# Antibody variants against an Actinomycetes heme-binding protein

The target is a heme-binding protein from Actinomycetes: MSTSVTPLTSHDADLLVVAAHRAAETADVKVSVTVLDAGGHLLAFRRDDRAVLISGETSTRKAYTALQLDAPTADLVDAVRPGGPFHTLPTALDRPLLFIAGGVPLHRDGRLIGAIGVGGGAPEQDHQFARAAVEALG

The starting antibody Fv, numbered sequentially along each chain: VH: EVQLVQSGAEVKKPGSSVKVSCKASGYTFTDYYMHWVRQAPGQGLEWIGEIFIRFVIAKYNQKFKDRATLTVDKSTSTAYMELSSLRSEDTAVYYCARSDRWNNDNPLDVWGQGTLVTVSS VL: DIQMTQSPSSVSASVGDRVTITCKASQSIFSLVAWYQQKPGKSPKLLIYKTGKLQSGVPSRFSDSGSGTDFTLTISSLQPEDFATYFCQQTVFLPFTFGGGTKVEIK

The two are predicted to dock like this:
Amino acid sequence: MSTSVTPLTSHDADLLVVAAHRAAETADVKVSVTVLDAGGHLLAFRRDDRAVLISGETSTRKAYTALQLDAPTADLVDAVRPGGPFHTLPTALDRPLLFIAGGVPLHRDGRLIGAIGVGGGAPEQDHQFARAAVEALG
Amino acid sequence: EVQLVQSGAEVKKPGSSVKVSCKASGYTFTDYYMHWVRQAPGQGLEWIGEIFIRFVIAKYNQKFKDRATLTVDKSTSTAYMELSSLRSEDTAVYYCARSDRWNNDNPLDVWGQGTLVTVSS
Amino acid sequence: DIQMTQSPSSVSASVGDRVTITCKASQSIFSLVAWYQQKPGKSPKLLIYKTGKLQSGVPSRFSDSGSGTDFTLTISSLQPEDFATYFCQQTVFLPFTFGGGTKVEIK
């Protein structure tokens, strides 16, 4: 009748958090990592002891933004600039969005199952750590 | 069968524009990115830009940002690349290629057959 | 721009030989490299991506390895149909960039 996709599990989320932190450690960058399920609910979070406090919030908002738009936040930055087609989108929802690189949606069998967000490094580094984590999950 | 079919070869004069089409079939057009890559005769590959089809958001190689325009027609599953102010060094084969965002690594897994654009007086 | 430095620029080899092509990124791209094959007069064809992920229909004699900045494509036993030019690509930083290519010639 229909096919279902296996939801993102807490075990998957733990593996993603570990992989993102390992990628950041290799680059000597201290980060926070947030993993959300398909409903936008928190599955896992860890802030490095030495990461700046705001990184916890930014990692979460980046994950949520990537989930809501089903796109890496890195790909959306220019669209929300003044003059861009989505310049008012940052104010669209009561739950805050953040259009800074570092949020990446998660897919399984072609379906959106969650998102990961990384905060604390430069935006392009955070994006790299998120992509590396997704690859480690396989 | 997944296919990207491009428009035919073009001969253009310097200063003019060219618009190459790329018609997609066999998959859900809006679930992918479309890229444009060119190859001058005997040369390597050069990325022109990409378009995120769902939101119609284009990103360009800085080299081309003032001359290239990427657009799509979702109703016909067709992507377009327009290059203006043509010069002789723009003579190349122009490819469209899609990337699979499901893998989060953006490889170019399906390529069009290429469109030769020749710029000469 | 990320420079993708590919070597060698060409190689002549016999059927059955092991051929190794290297690609070096000017900064870390983790494992996010793609390899393409292009035969004369044809469009490029994806071989391997994300280091180790073989595209459907690609023979198992093709493999790659590496992480960070140093990547290698290996053809374990060269076949006549492997005559082509091979390109690496990074897709992490704009503009996305390709290596200069390696032409593999069969003796």

Every structure and binding effect here is a computer prediction rather than a measurement.

## The light-chain loops and their heavy-chain partners

Q: Might the light-chain variant L:F93->L be expected to bind the target more poorly?

A: No, it is predicted to bind better. In CDR-L3, phenylalanine rests against target Q128, while leucine meets E124 instead (target residues carry no prefix). The smaller, branched side chain may fit this surface more comfortably. This variant becomes the working design.

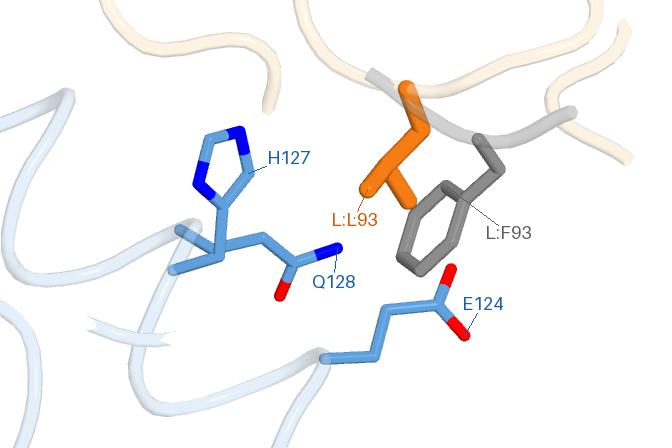
L:F93->L near E124, H127 and Q128, with the old side chain gray, the new one orange and target residues blue. Each close-up shows one of several predicted models, with close polar atoms joined by dashes; the description keeps to bonds found in a majority of the models.

Q: Heavy-chain H:F55->Y with H:W102->K: keep or toss, binding-wise?

A: Keep both; predicted binding improves greatly. In CDR-H2, tyrosine preserves the ring's contacts with L69, L76 and F86 and adds a hydrogen bond to the L69 backbone. In CDR-H3, lysine touches H107, as tryptophan does, and also reaches G110. Either mutation could drive the gain.

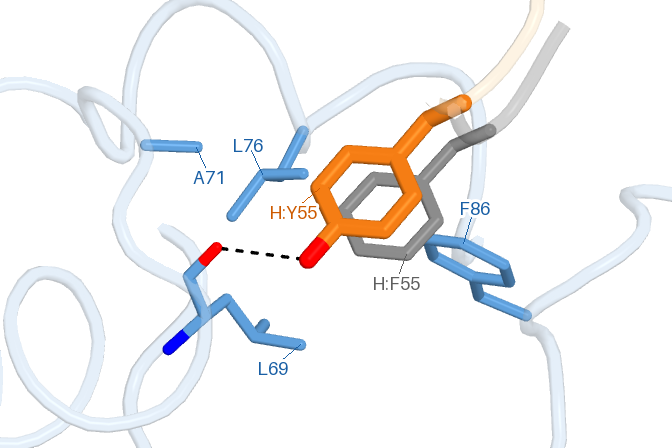
H:F55->Y among L69, A71, L76 and F86.

Q: Rate H:K102->T with L:L32->F: helps, hurts, or neutral?

A: It helps predicted binding. Threonine keeps H107 but gives up G110. In CDR-L1, phenylalanine extends leucine's contact with R131 to A132, and that broader cover of the helix may explain the gain. Both mutations join the working design.

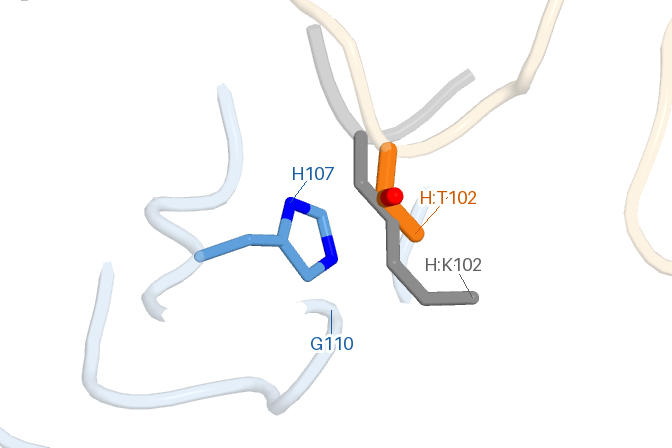
H:K102->T beside H107 and G110.

## The heavy chain around L69 and D70

Q: Which way do H:R101->H and H:T102->K shift affinity?

A: Neither way; predicted affinity is about the same. Histidine retains arginine's hydrogen bond to the D70 backbone but trades the salt bridge for packing. Lysine adds a hydrogen bond to the G110 backbone, which may compensate. The working design stays as it is.

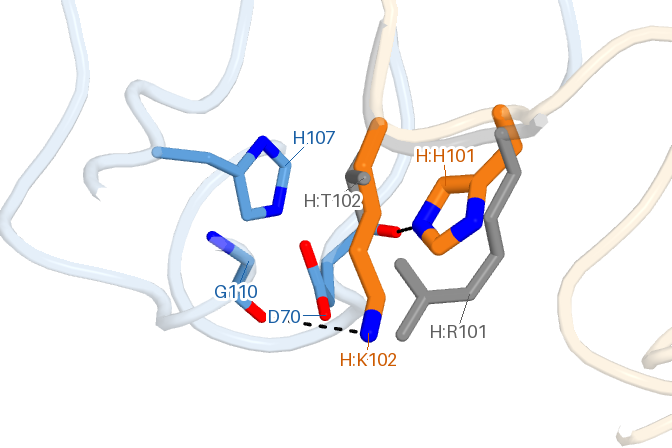
H:R101->H and H:T102->K near D70, H107 and G110.

Q: Might H:Y55->H with H:R101->K be expected to weaken binding?

A: Yes, far poorer binding is expected. Histidine still bonds to the L69 backbone and touches F86, but no longer packs against L69 or L76. Lysine keeps the D70 salt bridge without the backbone bond, and H:R54 loses its own bridge to D70. Preserving only part of each residue's role seems insufficient.

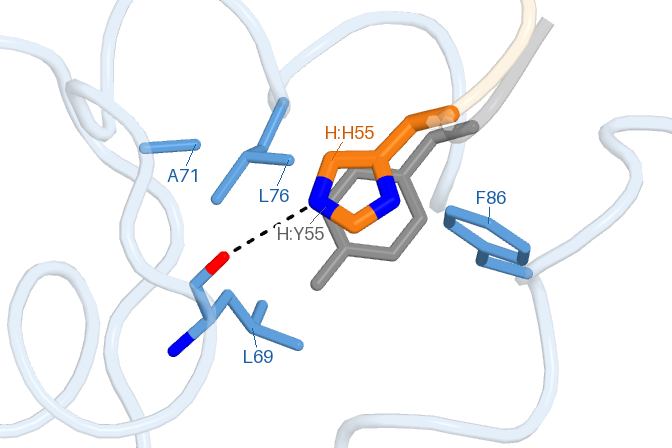
H:Y55->H among L69, A71, L76 and F86.

Q: H:I57->V: keep or toss?

A: Either; predicted binding hardly changes. Isoleucine in CDR-H2 lies against L76 and A79, whereas the shorter valine only grazes that helix. This packing apparently contributes little. The working design retains isoleucine.

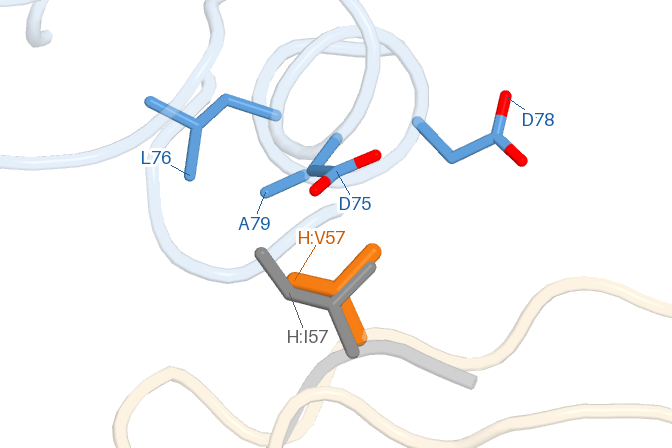
H:I57->V beside D75, L76, D78 and A79.

Q: Do H:Y55->F and H:N104->G help, hurt, or make no difference?

A: They hurt predicted binding badly. Phenylalanine lacks the hydroxyl that bonds to L69. In CDR-H3, glycine keeps a backbone hydrogen bond to R131 but loses asparagine's side-chain bonds there, along with its packing against R131 and V134. New contacts from neighboring H:N103 to H107 and V134 apparently cannot make up the difference.

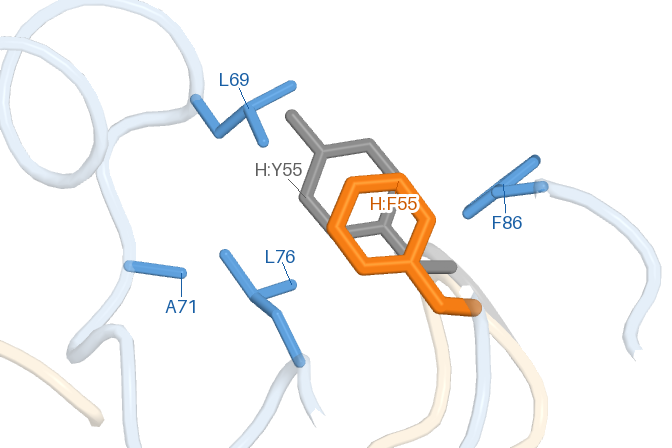
H:Y55->F among L69, A71, L76 and F86.

Q: In which direction do H:Y55->H and L:F30->W move affinity?

A: Downward; predicted affinity drops sharply. Tryptophan in CDR-L1 keeps Q128 and A132 and adds A23 and F129, but histidine again loses the packing against L69 and L76. Both H:Y55->H variants fare badly, which points to that hydrophobic contact and leaves tryptophan's own effect unknown.

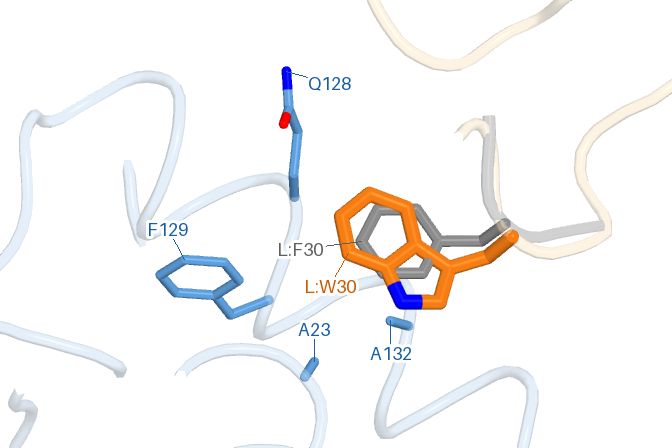
L:F30->W near A23, Q128, F129 and A132.

## The contacts at D75 and D70

Q: Might H:Y33->L with H:T102->Y be expected to bind more poorly?

A: Yes, much poorer binding is expected. H:Y33 in CDR-H1 lies against D75 and hydrogen-bonds to it, while leucine finds no lasting contact. The new H:Y102 keeps H107 and adds D70, so the lost partner for D75 is the likelier cause.

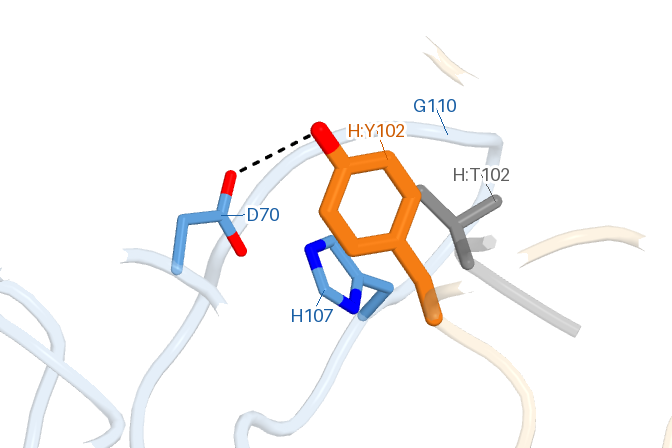
H:T102->Y near D70, H107 and G110.

Q: H:Y33->M with H:Y55->S: keep or toss, binding-wise?

A: Toss; predicted binding is far worse. The variant cannot be placed reliably on the target, so its contacts are unknown. Methionine lacks the hydroxyl that serves D75, and serine has no ring to cover L69, L76 and F86, so two anchors may be disappearing at once.

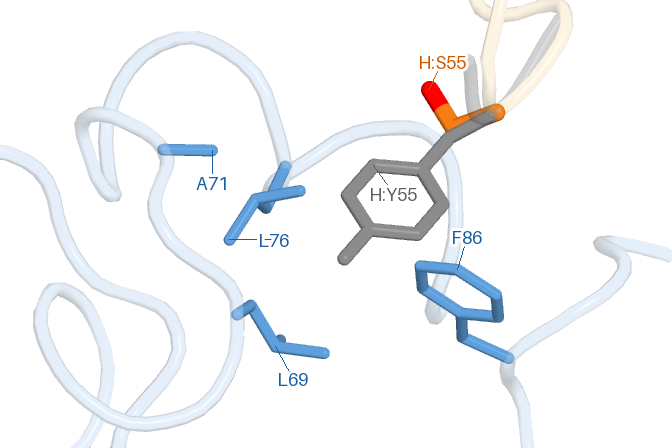
H:Y55->S laid onto the working design's pose, near L69, A71, L76 and F86.

Q: Rate H:R101->Q with L:F32->A: helps, hurts, or neutral?

A: It hurts, with a large predicted loss. Glutamine hydrogen-bonds to D70 and its backbone but has no charge for a salt bridge. Alanine only brushes R131, where phenylalanine covers R131 and A132, and H:N104 also loses part of its hold on R131. Both mutations may contribute.

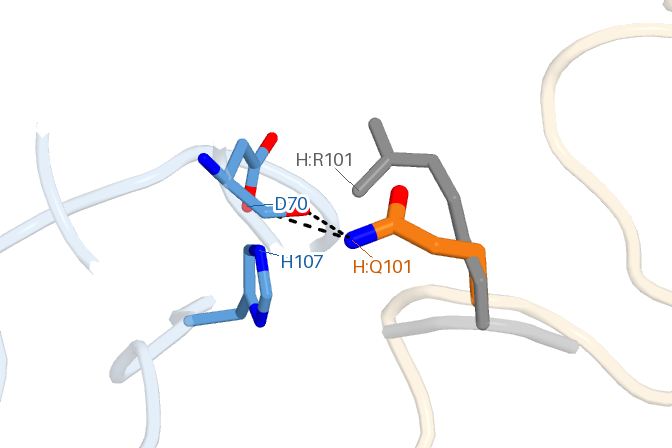
H:R101->Q near D70 and H107.

## CDR-H3 against the R131 helix

Q: Which way do H:T102->S and H:N104->D shift affinity?

A: Downward, and the predicted drop is large. Without threonine's methyl group, serine scarcely reaches H107. Aspartate might look like a natural partner for positively charged R131, yet it loses asparagine's hydrogen bonds there and keeps only V134. The site may need the amide, which can donate hydrogen bonds as well as accept them.

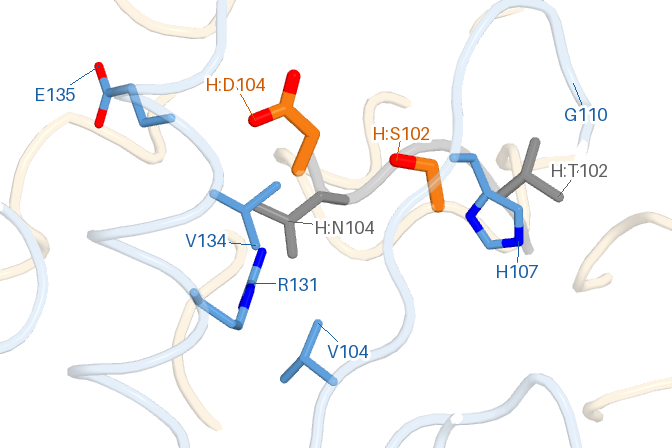
H:N104->D and H:T102->S near target H107, R131 and V134.

Q: Might H:N104->G with H:N106->D be expected to weaken binding?

A: Yes, poorer binding is expected. Glycine again retains only its backbone bond to R131, which H:106 merely skims as either asparagine or aspartate. The loss is milder than in the earlier H:N104->G variant, perhaps because H:Y55 remains or because L:T91 gains a hydrogen bond to R131.

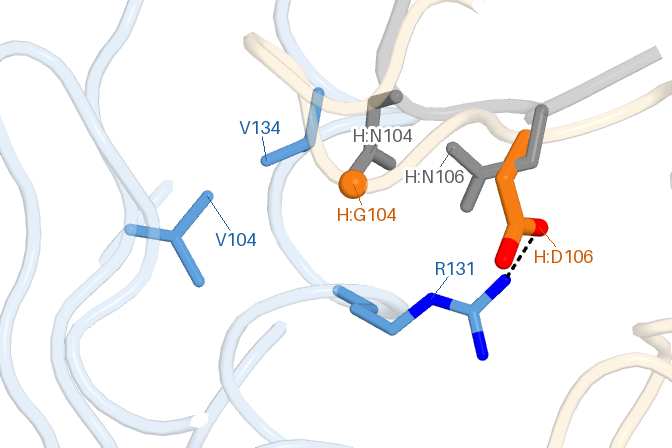
H:N104->G and H:N106->D near target V104, R131 and V134.

## The flanks of CDR-H2 and the CDR3 loops

Q: H:K59->Y with L:V92->W: keep or toss?

A: Toss; predicted binding worsens greatly. Tyrosine preserves lysine's contacts with the A74 backbone and D75, adds a bond to the D75 backbone and touches D78. Tryptophan keeps valine's Q128 contact and bonds to R131 through its own backbone. These richer contacts do not explain the result.

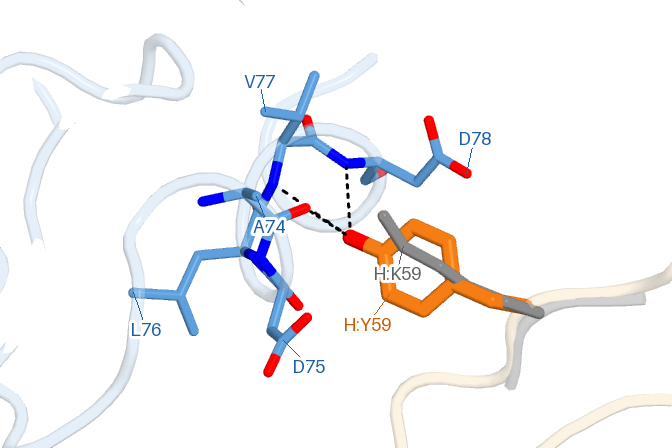
H:K59->Y beside A74, D75 and D78.

Q: Do H:E50->S and H:A58->Y help, hurt, or make no difference?

A: They hurt predicted binding. Serine removes a negative charge close to D75, which ought to ease repulsion, and makes no stable contact itself. Neither residue at H:58 engages the target steadily. The contacts leave this loss unexplained.

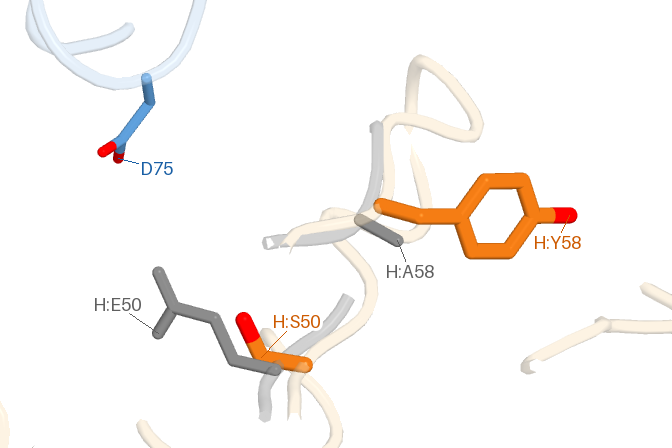
H:E50->S and H:A58->Y, shown with D75.

Q: In which direction do H:V56->G and H:N104->G move affinity?

A: Downward; predicted affinity falls steeply. The asparagine side chain's hold on R131 and V134 vanishes again. H:56 has no persistent target contact before or after, although glycine could loosen CDR-H2, where H:F52 loses touch with D75.

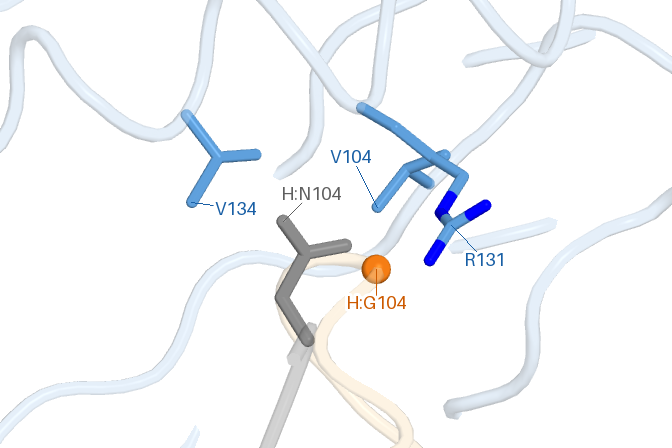
H:N104->G near target V104, R131 and V134.

## The whole interface

The best design overall carries L:F93->L, L:L32->F, H:F55->Y and H:W102->T, the last by way of lysine. It is predicted to bind far better than the start, and its modelled interface is a confident one.

Its sequence: VH: EVQLVQSGAEVKKPGSSVKVSCKASGYTFTDYYMHWVRQAPGQGLEWIGEIFIRYVIAKYNQKFKDRATLTVDKSTSTAYMELSSLRSEDTAVYYCARSDRTNNDNPLDVWGQGTLVTVSS VL: DIQMTQSPSSVSASVGDRVTITCKASQSIFSFVAWYQQKPGKSPKLLIYKTGKLQSGVPSRFSDSGSGTDFTLTISSLQPEDFATYFCQQTVLLPFTFGGGTKVEIK

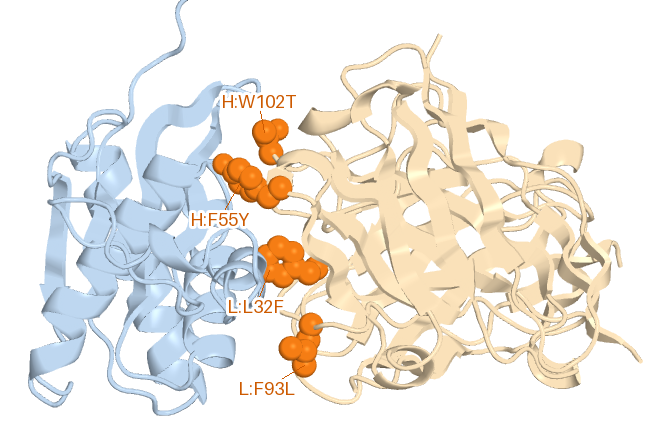
The final complex, with the target pale blue, the binder pale orange and side chains that differ from the start as orange spheres.

On one side of the site, the predictions favor two tyrosines that combine packing with hydrogen bonding: H:Y55 against L69, L76 and F86, and H:Y33 against D75. Nearby, H:R101 and H:R54 offer positive charge to the loop residue D70. On the other side, they favor an amide at H:104 for R131, a phenylalanine at L:32 across R131 and A132, and leucine over phenylalanine at L:93. Most of these preferences are inferred from paired mutations; the one at L:93 is isolated.

There is some latitude at H:57, which accepts isoleucine or valine, and probably at H:102, where threonine and lysine both appear in well-ranked variants. The predictions argue against replacing either anchoring tyrosine, putting glycine or aspartate at H:104, or removing the H:101 charge while shrinking L:32. They also disfavor pairing bulky aromatics at H:59 and L:92, despite the extra contacts these bring.